# Designing a minibinder for PTS system fructose-specific transporter subunit IIA

Target, PTS system fructose-specific transporter subunit IIA from Acholeplasma: MKLLQLEHIEFDVTVENKDALFTYLANKLYDLNRVTGANEIKEALLKREKDISTGVGDGIGIPHTKDSSVLFPTVLYLRLKEVVPYEALDGISVKDVFCIVMPTSYNKEHLVILSKIAQALLDETKAKLIRTEENKEVVFEALKKEIMSVWN

Starting binder: MEKKDFKKMSLEELEKFMKEIEKRFKKLIKKLKESGDEDDTEEKVPELAQFLHLAMKRLARKNGFKVEFDYERYSFKVFPQ

Predicted structure:
Amino acid sequence: MKLLQLEHIEFDVTVENKDALFTYLANKLYDLNRVTGANEIKEALLKREKDISTGVGDGIGIPHTKDSSVLFPTVLYLRLKEVVPYEALDGISVKDVFCIVMPTSYNKEHLVILSKIAQALLDETKAKLIRTEENKEVVFEALKKEIMSVWN
Amino acid sequence: MEKKDFKKMSLEELEKFMKEIEKRFKKLIKKLKESGDEDDTEEKVPELAQFLHLAMKRLARKNGFKVEFDYERYSFKVFPQ
């Protein structure tokens, strides 16, 4: 099962608040057969989120966790229709969500993926392409290029 | 940038904010060690350190500054670009 697939990318997602966002992520992971249970992965993501907010700033959230409910390494990208309060480190509401979940059999691979996404988003040209391009396949190829280089 | 973006911070404001983040992180490390699970602590602390380094690097860059993170002391240093 591949880390990133076209159906892992969604545009114009509507959620009312941070809890609804985490429910949405959990349900999508479950519907894609990436996790054994939606409730379990939601709680794992929330547990990580409570340590230190995964809102990295500039409207970007990178919720991530390693959990026994995860069957396959998975990255989701959601472009929200409306910003969501997230208690991000810079106080800015989130509009772009990159969710990373890993099986517990993996060690630090989620940290490498997180680093690659965040590095790509520091590059203004790459960030603009990923965050504003309307063609989902173009966004998918751009993200795949950044994160699959370490996933070989 | 949208109207809801964080206001531009001075060097002093960034330094103060990053000191608060350091304090929160050190408190969390203490709580993790008190839990008694050394394996969980050894996995979580590097993850959180890398995440915070990345988040503060982004914040500093957006405000026109550079940041370095000391992975031994868990502390930030902010510089003009």

All structures and binding outcomes here are predictions from modeled interfaces, not measurements.

## Helix 1 and the contact face of helix 2

Q: The starting binder is the first baseline, the design to beat. Its I21, in helix 1, only grazes target L89. What does I21L do?

A: Predicted affinity is essentially unchanged, and the baseline stays. Leucine also grazes target L89, so a similar side chain at this marginal contact seems to matter little.

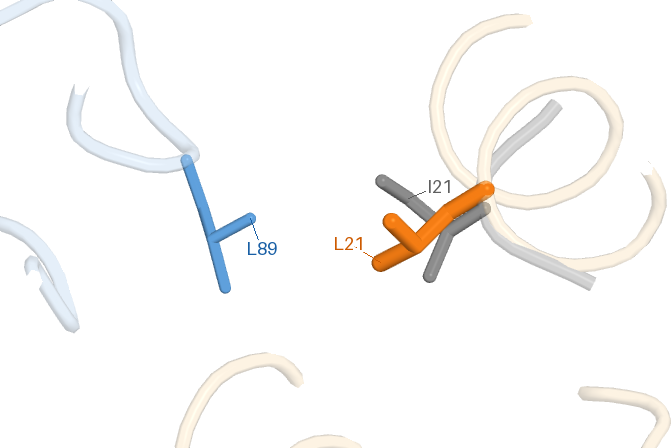
I21L near target L89, with the old side chain gray, the new one orange and target residues blue. Each close-up shows one of several predicted models, with close polar atoms joined by dashes; the text goes by what most predictions agree on, which may be fewer bonds.

Q: Binder L48, in helix 2, rests against target R48 and D51. How does L48E fare?

A: It is computed to be unfavorable. The glutamate forms a salt bridge with target R48, but the contact with target D51 disappears, as does binder L28's contact with target I52. An acid so near D51 may cost more than the bridge repays.

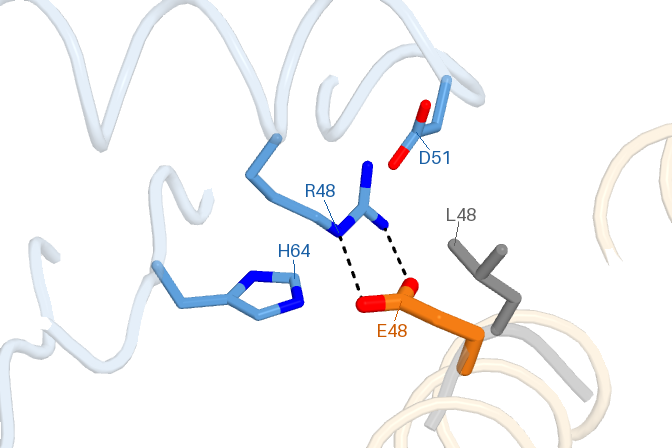
L48E with target R48, D51 and H64.

Q: In helix 2, binder E43 pairs with target K66, and K57 has no steady partner. Binder R58 bridges to target D58, hydrogen-bonds to the L121 backbone and lies against L122. What follows from E43D+K57Y+R58K?

A: Predicted affinity falls. D43 keeps its pairing and Y57 reaches target L122, but K58 lacks the bridge to target D58. That loss is a plausible cause, though the changes cannot be separated.

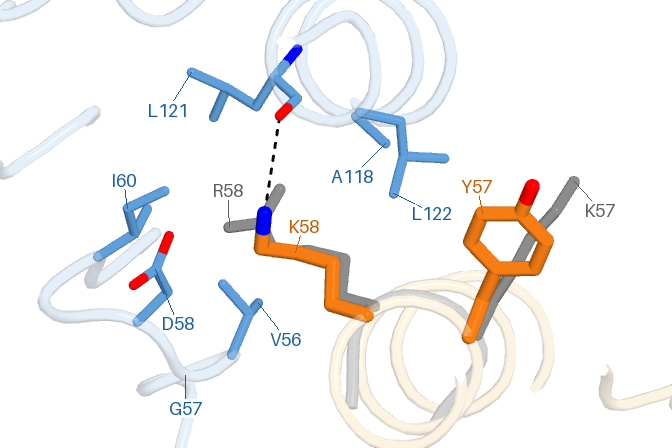
R58K and K57Y with target D58, L121 and L122.

Q: Binder M1, at the N-terminus, has no steady contact. In helix 2, Q50 touches target L111, and F51 sits among target S53, T54, V56, H64 and L114. What about M1R+Q50R+F51Q?

A: Predicted affinity falls sharply, and the model finds no reliable placement for the binder. Putting charged and polar groups against a partly hydrophobic patch could be responsible, but there are no contacts to confirm it.

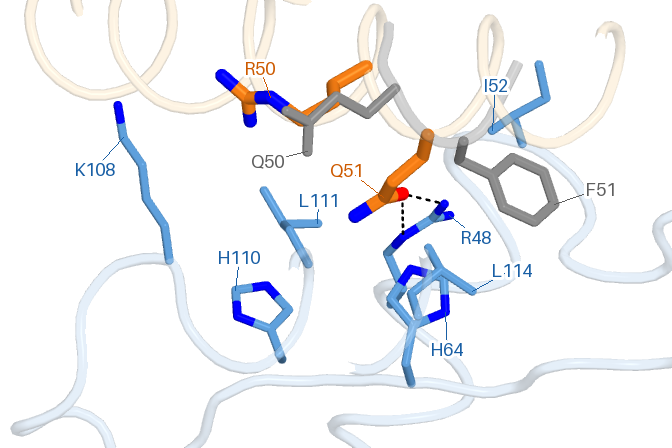
F51Q and Q50R with target H64, L111 and L114.

## Charged and hydrophobic positions along helix 2

Q: Binder K44 forms a salt bridge with target D51. What happens with K44D?

A: The change is computed to be strongly unfavorable. The binder shifts, leaving D44 against target L111 and breaking the bridge from binder E43 to target K66. Binder K31 now pairs with target D51. The reversed charge probably drives position 44 away from its former partner.

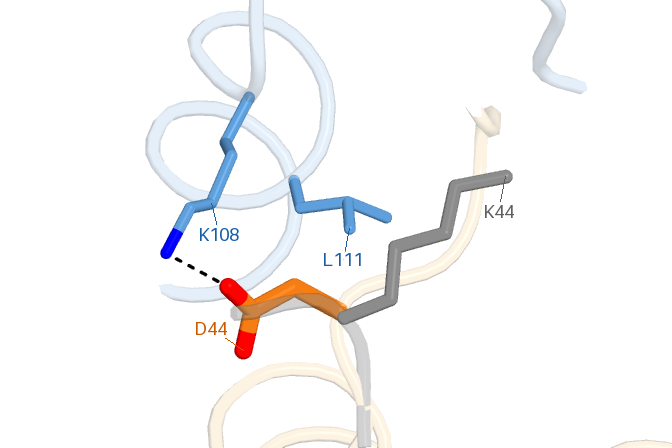
K44D with target K108 and L111, the old binder laid onto the new pose.

Q: Binder L28, in helix 1, leans on target D51 and I52. Binder F51 occupies the patch around target V56, and R58 pairs with target D58. What does L28R+F51L+R58K do?

A: A large fall in predicted affinity follows, with no dependable docking arrangement. Three contact positions change together, so none can be blamed alone.

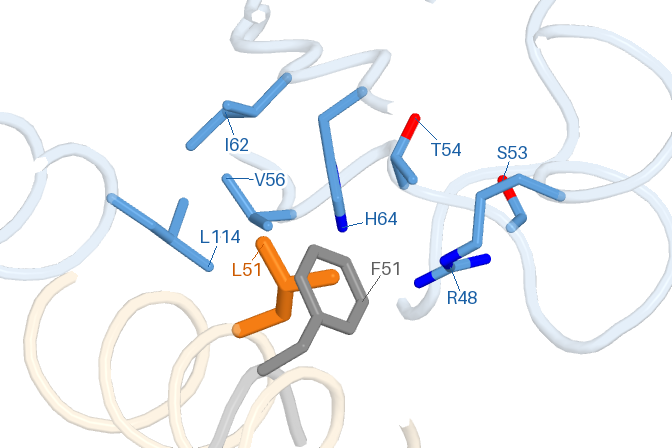
F51L with target T54, V56, H64 and L114.

Q: Binder E47 bridges to target R48 and touches L111, while binder R58 and K62 both pair with target D58. How does E47I+R58S+K62Q compare?

A: It is computed to be unfavorable, and the binder settles in a different position. I47 meets target L111, L114 and S115, S58 hydrogen-bonds to target D90 and the D58 backbone, and Q62 touches target I92. These contacts apparently fail to make up for the lost salt bridges.

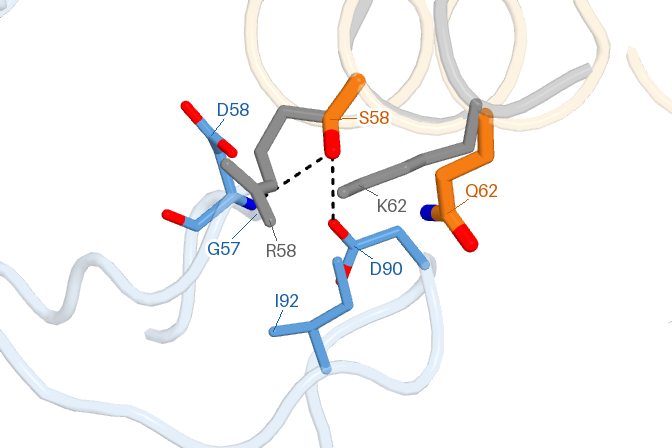
R58S and K62Q with target D58, D90 and I92, the old binder laid onto the new pose.

Q: Binder E47 pairs with target R48, binder L48 rests on target R48 and D51, and binder L54 just brushes target L114. What comes of E47D+L48V+L54F?

A: Predicted affinity rises, and this design becomes the baseline. D47 keeps the salt bridge and adds a hydrogen bond to target H64, while V48 touches target I52. F54 spreads across target V56, I62, A118, L121 and L122. Filling that hydrophobic surface is a likely benefit, although the credit belongs to the set.

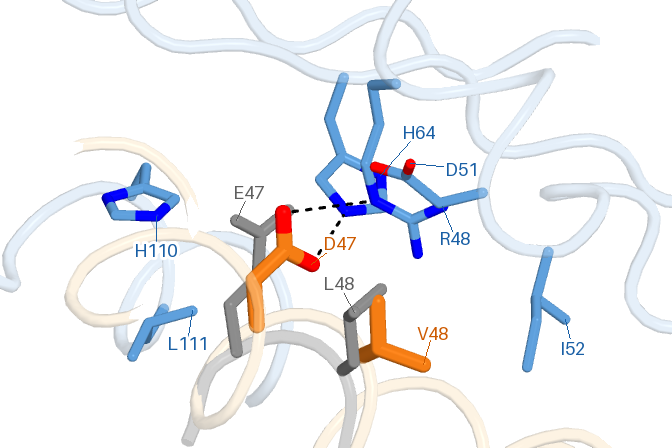
E47D and L48V with target R48, I52 and H64.

## The target's L89 loop and charged rim

Q: Binder F17, in helix 1, lies against target L89. What is the effect of F17Y?

A: The change is computed to be favorable and joins the baseline. Tyrosine hydrogen-bonds to the backbone of target L89, and binder F51 now touches that residue too. The added hydroxyl probably helps anchor the loop.

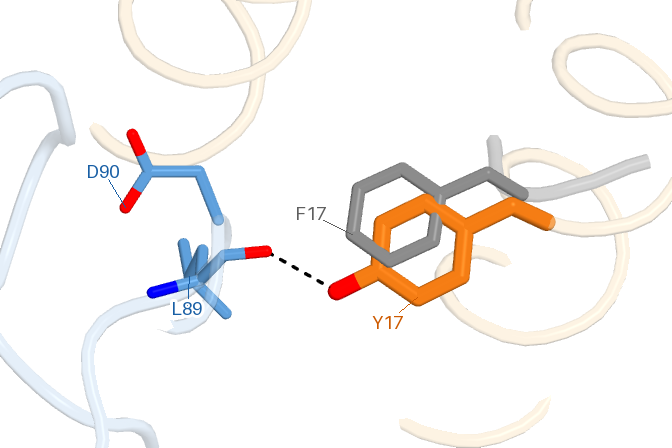
F17Y with target L89 and D90.

Q: Binder K44 pairs with target D51 close to target K47. Binder R61, farther along helix 2, touches target L122 and hydrogen-bonds to its backbone. How does K44R+R61K do?

A: Predicted affinity holds about level, so neither change is kept. R44 preserves the salt bridge and K61 the hydrogen bond, suggesting that either basic residue can serve at these positions.

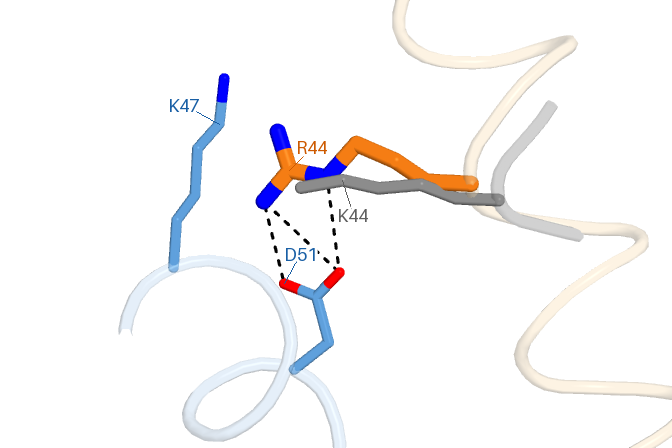
K44R with target K47 and D51.

Q: Binder I21 still grazes target L89, while binder F51 contacts target S53 through V56, H64, L89 and L114. What results from I21P+F51G?

A: Predicted affinity falls steeply. P21 has no steady contact, and G51 barely reaches target V56 and L89. Removing the side chain probably leaves a cavity, and both proline and glycine can destabilize helices.

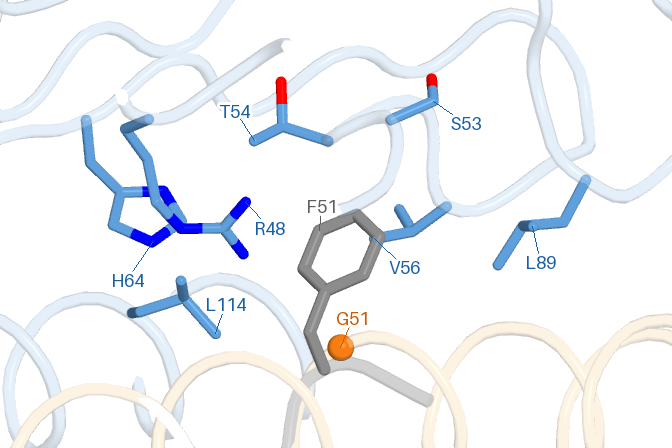
F51G with target T54, V56, L89 and L114.

Q: Binder E43 lies against target K66 and forms a salt bridge with it. What does E43L do?

A: This single change is computed to be highly unfavorable, leaving the binder without a trustworthy pose. Leucine cannot pair with lysine, so the bridge likely helps hold the binder in place.

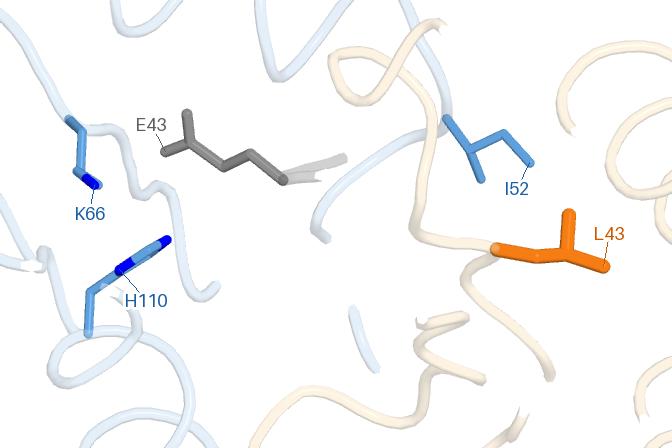
E43L with target I52, K66 and H110, the variant laid onto the earlier design's pose.

## The middle of helix 2 and its flanks

Q: Binder F6, in the N-terminal loop, brushes target I92. Binder F51 sits against the target's S53 to V56 loop, and binder R58 pairs with target D58. What about F6Q+F51Y+R58K?

A: Predicted affinity falls a long way. Y51 hydrogen-bonds to that loop's backbone but no longer touches target H64 or L114. Q6 still brushes target I92, and K58 keeps the salt bridge this time. Burying a hydroxyl may be costly, but the contacts do not settle the cause.

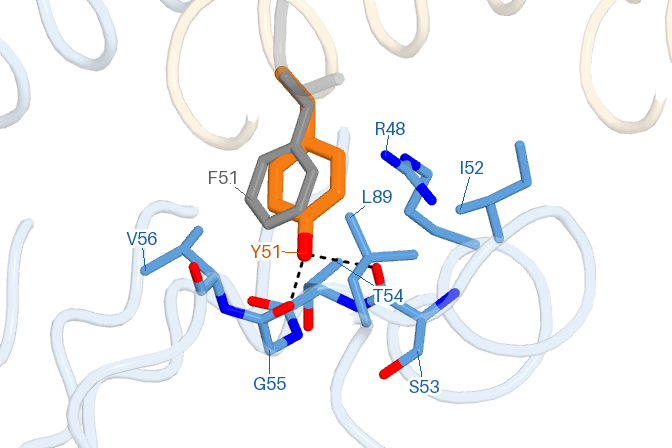
F51Y with target S53, T54, G55 and V56.

Q: Binder I21 is marginal to target L89, and binder R61 holds target L122 through packing and a backbone hydrogen bond. How does I21L+R61Q fare?

A: The pair is computed to be unfavorable. L21 stays marginal, while Q61 loses the hydrogen bond and scarcely touches target L122. Since I21L was neutral on the starting binder, R61Q is the likelier cause.

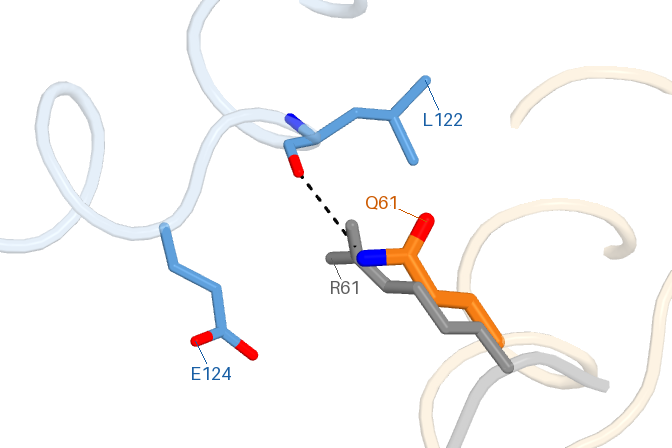
R61Q with target L122 and E124.

Q: Binder F6 brushes target I92. Binder D47 bridges to target R48, hydrogen-bonds to H64 and touches L111. What follows from F6Y+D47Y?

A: There is a large fall in predicted affinity. Y6 settles on target I92 and Y47 on target H64, H110 and L111, but position 47 loses its salt bridge and hydrogen bond. Together with the E47I design, this suggests that packing is a poor substitute for an acid here.

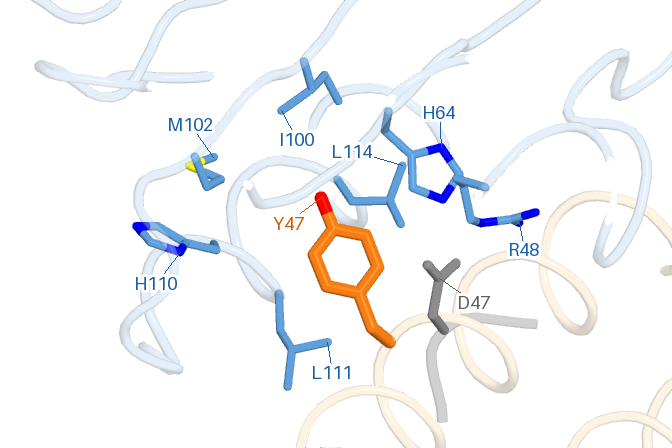
D47Y with target R48, H64, H110 and L111.

Q: Binder Q50 hydrogen-bonds to the backbone of target L111, and binder F51 spans the patch from target S53 to L114. What does Q50L+F51L do?

A: Predicted affinity rises, and both changes enter the baseline. L50 lies against target L111, L114 and S115, while L51 keeps a smaller footprint on target T54 and V56. Hydrophobic packing from position 50 may offset the lost ring. F51L also appeared in a design that lost its pose, so its value may depend on the accompanying residues.

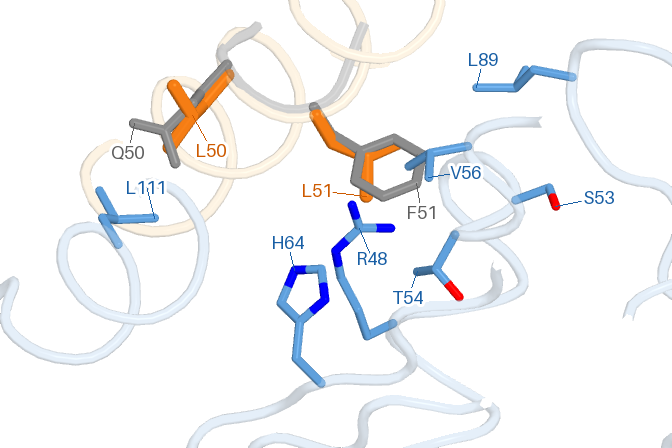
F51L and Q50L with target T54, V56 and L111.

## What this target wants from a binder

That last design is the best overall, with a confidently modeled interface and predicted affinity far above the start. It carries F17Y+E47D+L48V+Q50L+F51L+L54F.

Final binder: MEKKDFKKMSLEELEKYMKEIEKRFKKLIKKLKESGDEDDTEEKVPDVALLLHFAMKRLARKNGFKVEFDYERYSFKVFPQ

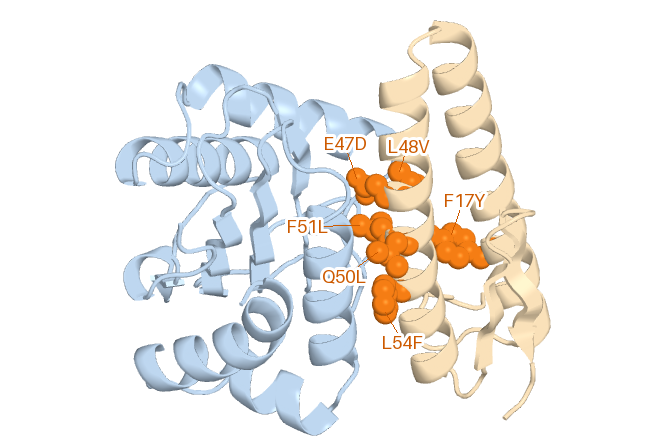
The final complex, with the target pale blue, the binder pale orange and side chains that differ from the start as orange spheres.

The predictions favor a hydrophobic middle on helix 2. Binder V48 meets target I52, L50 meets target L111 and L114, L51 meets target V56, and F54 meets target A118 and L122. These residues were introduced in groups, so their individual worth is uncertain. From helix 1, tyrosine at 17 is favored for reaching the target L89 backbone.

Around that core, the predictions favor matched charges: an acid at binder 43 for target K66, a base at 44 for target D51, and an acid at 47 for target R48. Farther along, they favor keeping binder R58 and K62 by target D58, and a base at 61 for the target L122 backbone.

They argue most directly against leucine at binder 43 and an acid at 44 or 48. Designs with glycine, glutamine or tyrosine at 51, or with R58 replaced, also fall in predicted affinity, though always alongside other changes.